The target was a DUF4354 family protein from Enterobacter kobei.

Target sequence: MFYKIIMFVYAALIFPTFASQVDDIAVFAFENSIGSISDNRNEAYVKSFNVTITNLSNEKVDLKGLCLKAFSPDKQSFVLHEADEILLTGSLKGNESLDGQATFVSKNSDVHNASMLKISKSC

Starting nanobody (VHH), numbered sequentially: QVQLVESGGGLVQAGGSLRLSCAASGRTSSIKRMGWFRQAPGKERDIVAAIFWRDGSTYYADSVKGRFTISRDNAKNTVYLQMNSLKPEDTAVYYCNALVPTGRRYVFDGSWGQGTQVTVSS

Computed backbone of the complex, before any changes:
Amino acid sequence: MFYKIIMFVYAALIFPTFASQVDDIAVFAFENSIGSISDNRNEAYVKSFNVTITNLSNEKVDLKGLCLKAFSPDKQSFVLHEADEILLTGSLKGNESLDGQATFVSKNSDVHNASMLKISKSC
Amino acid sequence: QVQLVESGGGLVQAGGSLRLSCAASGRTSSIKRMGWFRQAPGKERDIVAAIFWRDGSTYYADSVKGRFTISRDNAKNTVYLQMNSLKPEDTAVYYCNALVPTGRRYVFDGSWGQGTQVTVSS
Repeated sequence: MFYKIIMFVYAALIFPTFASQVDDIAVFAFENSIGSISDNRNEAYVKSFNVTITNLSNEKVDLKGLCLKAFSPDKQSFVLHEADEILLTGSLKGNESLDGQATFVSKNSDVHNASMLKISKSC
Repeated sequence: QVQLVESGGGLVQAGGSLRLSCAASGRTSSIKRMGWFRQAPGKERDIVAAIFWRDGSTYYADSVKGRFTISRDNAKNTVYLQMNSLKPEDTAVYYCNALVPTGRRYVFDGSWGQGTQVTVSS
């Protein structure tokens, strides 16, 4: 009876190896374009990036449930406006990278200062 | 499946120049992009410059524009980073990276070199 419980505990110990995957995900942002969207009363500013997400570990990583965030040098963060689906739901084997485009938005032009992207568990 | 060897790092005074080299070997015929990245102590690895294989277009981080030049030797599968007007802020380990298609759309095998130290003294 306890041997079966030990076997399930041993299988559960295999699962914890995936828990450190966020720290091993590097995001490289290649500035693509800046712009604005306006109507009669509102203005929004956008910045888009060609994005490379890299799995630096040997373990498979699933991007589903993680969040792509953009930051300026002063640590201000920006809201994701849109992104290629693979950046949001893709998976990476060890040492794989994926490419896509992502666009971020702000009410003022502060998003034009965005220069760094990160993957985060906190949405 | 692509192996990368960096060379050319060292100690240089501010205002000086260095030329980094990255030789690619193995399955190099399908490289999509090569680039230079750097990591200073206590900071995350960040892009410096990249060159795209198909059209030869280049990218530079704002902090290095006008001072650094990425180029490639088509015959040797080698990229270079010419670094001029070096500043103490350029001190970092410089890494070469190459991306090769996997057959899955938008997914690439990535290779990194071991890194080469660049130290710029004031």

Every structure and binding outcome here was computed, and none was measured.

## Design 1: R33H+Y106G

The binder's CDR1 Arg33 lay against target Phe30 and hydrogen-bonded to Thr52, while CDR3 Tyr106 shared a backbone hydrogen bond with target Asp99. When R33H+Y106G was modeled, the complex was stabilized, and this became the working design.

His33 kept both contacts and added a hydrogen bond to Asp99, Gly106 kept the backbone bond, and several framework contacts rearranged. The added bond may have helped, but neither substitution was tested alone.

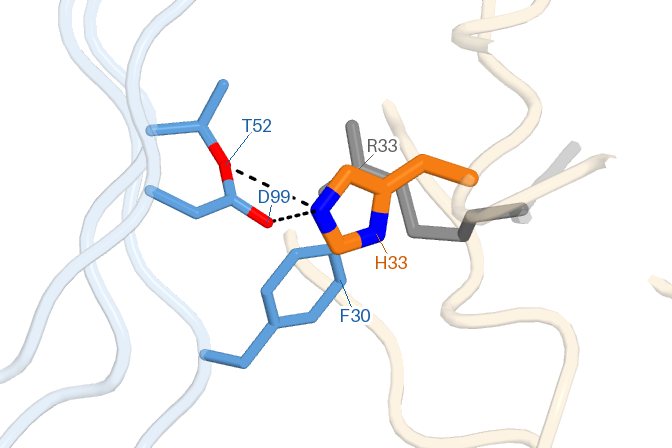
R33H, with the old side chain gray, the new one orange, and target Phe30, Thr52 and Asp99 blue. Each close-up shows one of several predicted models, with close polar atoms joined by dashes; the text goes by what most predictions agree on, which may be fewer bonds.

## Design 2: G106L

CDR3 Gly106 paired with the backbone of target Asp99. Once G106L was introduced, the binder was predicted to bind far more loosely.

It could not be placed reliably on the target. Tyrosine had preserved the backbone bond here, so bulk alone seemed an incomplete explanation.

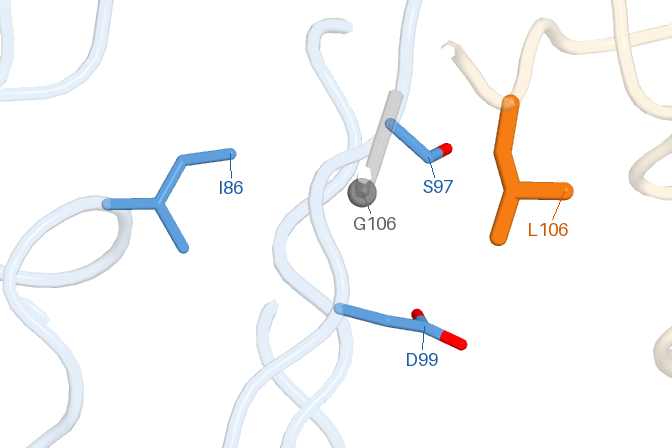
G106L overlaid on the earlier pose, with target Ile86, Ser97 and Asp99.

## Design 3: Y59W

CDR2 Tyr59 rested against target Phe28, Ala29 and Phe30. Compared with the working design, Y59W was predicted to bind more weakly.

Trp59 retained these contacts and added a hydrogen bond to the Ala29 backbone, so the contacts did not explain the loss. The larger ring may have fitted less comfortably.

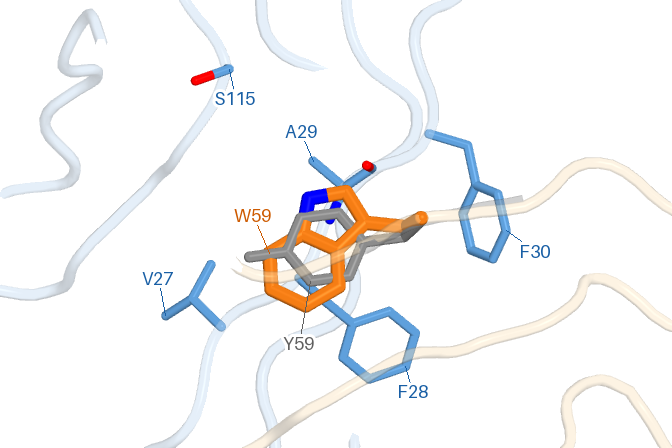
Y59W beside target Val27, Phe28, Ala29, Phe30 and Ser115.

## Design 4: Y59N+L99I

The binder's Tyr59 covered target Phe28 through Phe30, and CDR3 Leu99 leaned on target Ser97. When Y59N+L99I was modeled, the complex was strongly destabilized.

Asn59 hydrogen-bonded to the target's Ala29 backbone but lost Phe28, while Ile99 only grazed target Thr54 and Ser97. Reduced nonpolar packing at either position could have been responsible.

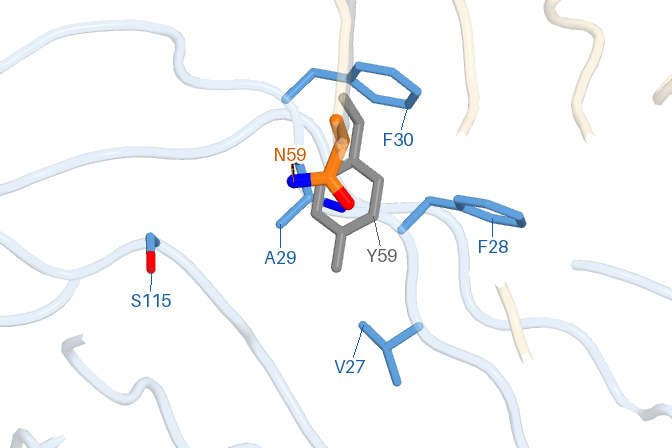
Y59N with target Val27 through Phe30 and Ser115.

## Design 5: A50L+Y59E

CDR2 Ala50 and Tyr59 both touched target Phe28 and Phe30. With A50L+Y59E in place, predicted binding was much looser.

No dependable binding arrangement emerged. Leucine may have crowded the two target rings, or glutamate may have put a charge where it was costly to bury.

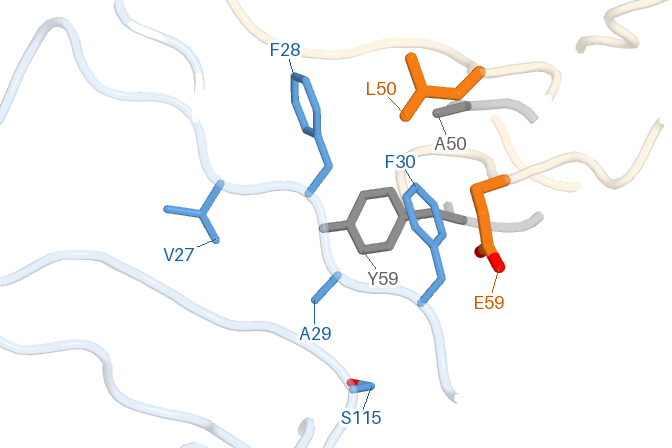
A50L+Y59E with target Val27 through Phe30 and Ser115.

## Design 6: G106P

The binder's Gly106 met target Asp99 backbone to backbone. Against the working design, the G106P variant was computed to bind far more weakly.

Its position on the target was uncertain. Proline lacks an amide hydrogen and restricts the backbone, either of which could have disrupted CDR3's pairing with the target strand.

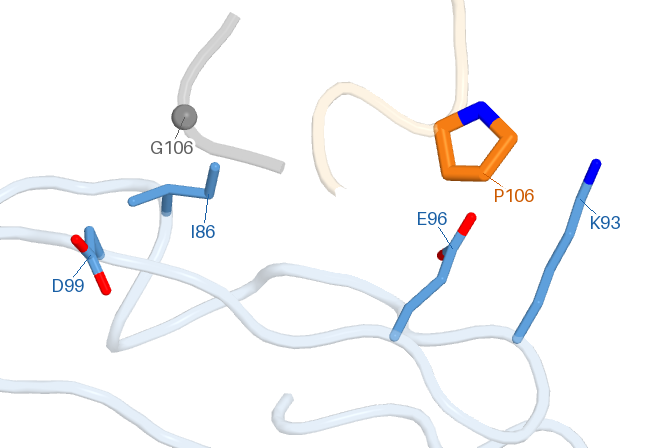
G106P overlaid on the earlier pose, with target Ile86, Lys93, Glu96 and Asp99.

## Design 7: T102E+V107F

In CDR3, Thr102 brushed target Glu96, and Val107 sat against target Glu96 and Leu98. Modeling T102E+V107F gave a much less stable complex.

The binder docked differently, with Glu102 making no persistent contact and Phe107 retaining only Glu96. Repulsion between the glutamates or an oversized ring could have displaced the loop.

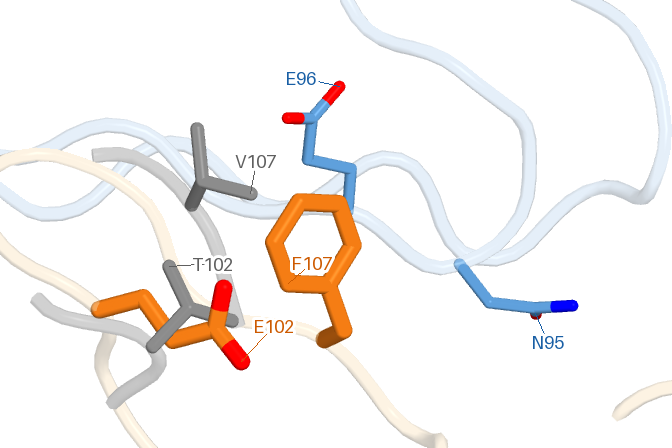
T102E+V107F with target Asn95 and Glu96, the earlier binder overlaid on the variant's pose.

## Design 8: G106R+F108T

CDR3 Gly106 and Phe108 made backbone hydrogen bonds with target Asp99 and Ser97, respectively, and Phe108 also lay against Asp99. Once G106R+F108T was introduced, the binder was expected to hold the target far more loosely.

The pose shifted and Arg106 lost the backbone bond. Thr108 kept its bond to Ser97 but lost the Asp99 contact, and binder Ala50 and Ser57 left target Phe30. Disturbing CDR3 appeared to unsettle CDR2 as well.

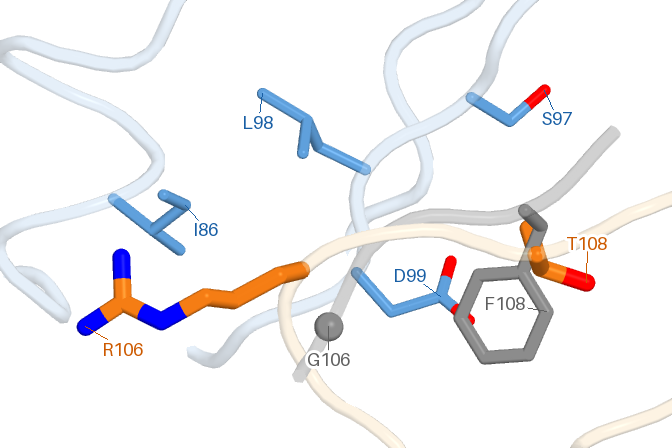
G106R+F108T with target Ile86, Ser97, Leu98 and Asp99.

## Design 9: K32F+R104P

CDR1 Lys32 formed a salt bridge with target Asp99, and CDR3 Arg104 formed one with target Glu96. Relative to the working design, K32F+R104P had far weaker predicted binding.

No trustworthy pose was found. Both positive partners were gone, and proline may also have distorted CDR3, but these effects could not be separated.

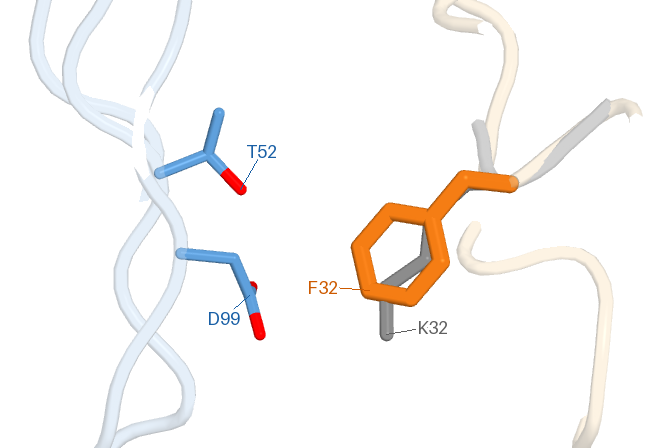
K32F with target Thr52 and Asp99.

## Design 10: S57Y

CDR2 Ser57 sat against target Phe30. When S57Y was modeled, the complex was greatly destabilized.

The binder had no well-defined placement, so its contacts offered no explanation. There may have been too little room for a ring beside Phe30.

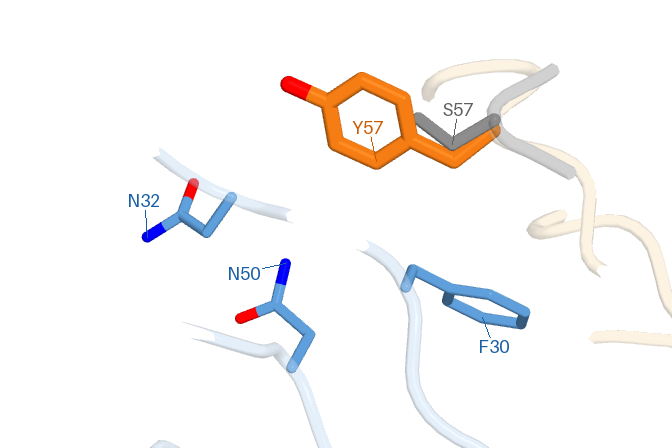
S57Y with target Phe30, Asn32 and Asn50.

## Design 11: K32Y

The binder's Lys32 paired its charge with target Asp99. With K32Y in place, the binder was predicted to bind more tightly, and this became the working design.

Tyr32 both hydrogen-bonded to Asp99 and lay against it, although binder Ser57 loosened its contact with target Phe30. A ring with a polar tip apparently served better than a flexible charge. The loss in design 9 might therefore have reflected R104P or phenylalanine's missing hydroxyl.

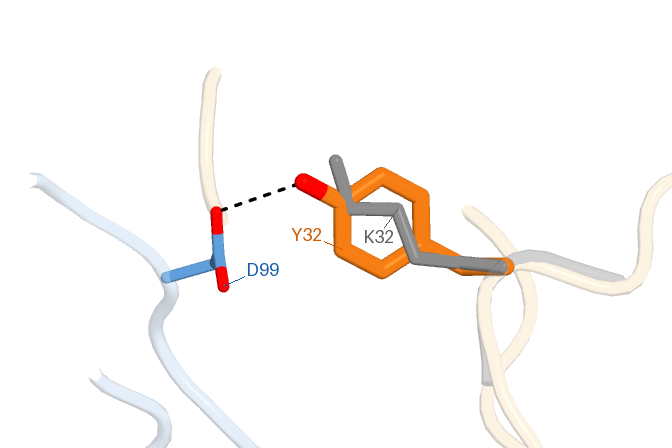
K32Y beside target Asp99.

## Design 12: M34T+F52K

CDR1 Met34 had no lasting target contact, while CDR2 Phe52 touched target Phe30. Compared with the working design, M34T+F52K was predicted to bind tighter, and both substitutions were carried forward.

Lys52 kept the Phe30 contact and added a hydrogen bond to target Asn50, plausibly because lysine combines a nonpolar stem with a polar end. Thr34 stayed off the interface, and framework contacts with target Ala26 and Ser115 were lost. Neither substitution was isolated, so an indirect effect of Thr34 remained possible.

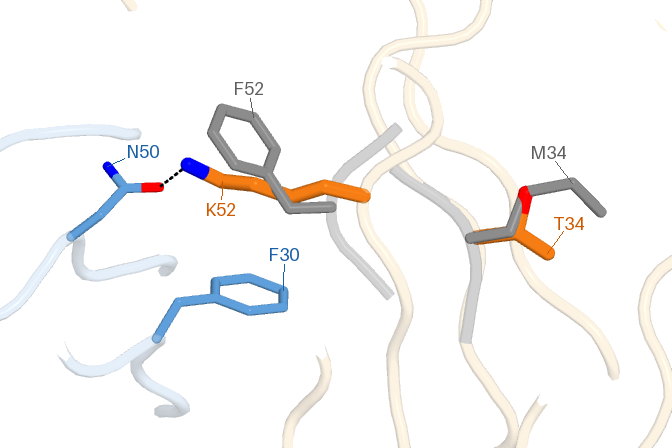
M34T+F52K with target Phe30 and Asn50.

## Design 13: T58L+L99E

CDR2 Thr58 skimmed target Phe30, and CDR3 Leu99 rested on target Ser97. When T58L+L99E was modeled, the complex lost stability.

The binder took a different pose, with Leu58 lightly touching target Leu56 and Asn95, and Glu99 against target Met116. An acid may have been unwelcome near the target strand bearing Glu96 and Asp99, though T58L could also have contributed.

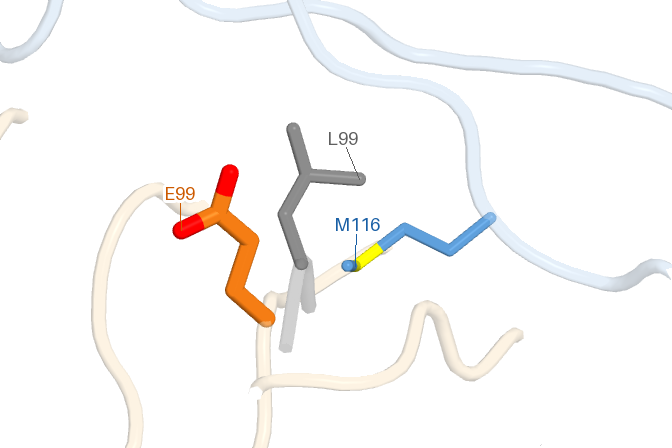
L99E with target Met116, the earlier binder overlaid on the variant's pose.

## Design 14: S57A+D109Y

CDR2 Ser57 made marginal contact with target Phe30, and CDR3 Asp109 sat near the similarly charged target Glu96. Once S57A+D109Y was introduced, predicted binding was about as before, and the pair was not kept.

Ala57 remained peripheral, while Tyr109 touched and hydrogen-bonded to target Asn95. The contacts did not explain why removing a likely repulsion brought no net gain.

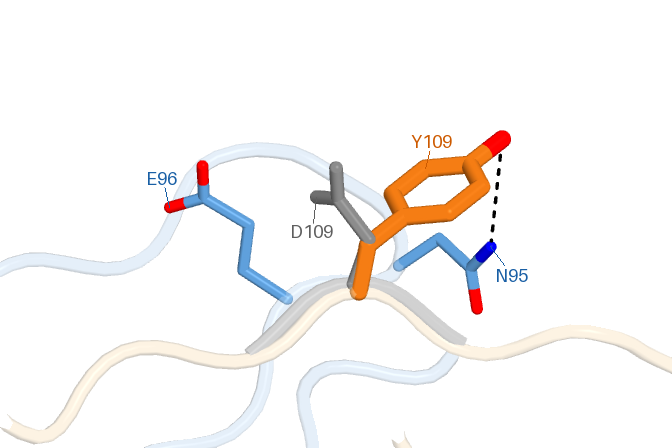
D109Y with target Asn95 and Glu96.

## Design 15: T58I

The binder's Thr58 only just reached target Phe30. The T58I variant and the working design were predicted to bind about equally, so threonine stayed.

Ile58 made the same light contact, and binder Ser57 settled back against Phe30. This tolerance suggested, without proving it, that L99E had mattered more in design 13.

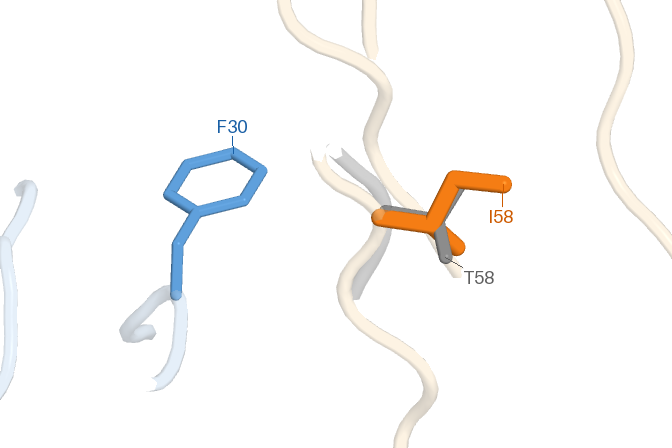
T58I beside target Phe30.

## The final design and what the predictions favored

Design 12 was the best overall. It carried K32Y+R33H+M34T+F52K+Y106G and was predicted to bind far better than the start, with a confidently modeled interface.

Final sequence: QVQLVESGGGLVQAGGSLRLSCAASGRTSSIYHTGWFRQAPGKERDIVAAIKWRDGSTYYADSVKGRFTISRDNAKNTVYLQMNSLKPEDTAVYYCNALVPTGRRGVFDGSWGQGTQVTVSS

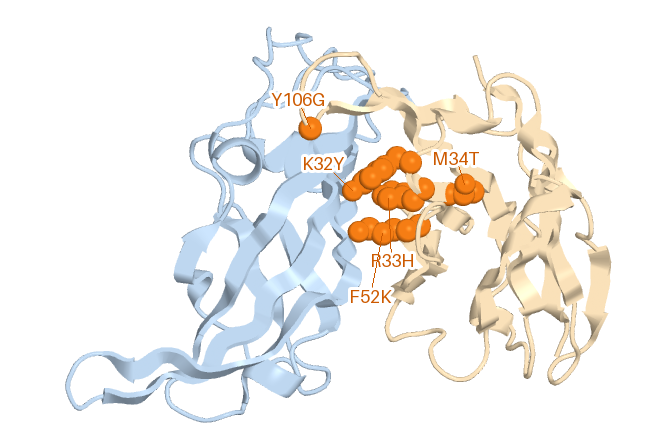
The whole final complex, with the target pale blue, the binder pale orange, and side chains that differ from the start as orange spheres.

The predictions favored a binder that covered the target's Phe28 and Phe30 with closely fitted side chains: tyrosine at binder position 59 and small residues at 50 and 57. Nearby, they favored residues that combined packing with hydrogen bonding: Tyr32 to target Asp99, His33 to Thr52, and Lys52 to Asn50. Of those three, only Tyr32 was tested alone.

They also favored CDR3 running along the target strand from Asn95 to Asp99, held by backbone hydrogen bonds from binder Gly106, Phe108 and Gly110. Binder Leu99 and Val107 supplied nonpolar packing, and Arg104 supplied a positive partner for target Glu96.

The predictions argued against larger rings at binder positions 57 and 59, and against leucine or proline at 106. Less certainly, because the evidence came from paired substitutions, they disfavored acids at 59, 99 or 102, extra bulk at 50 or 107, and proline at 104.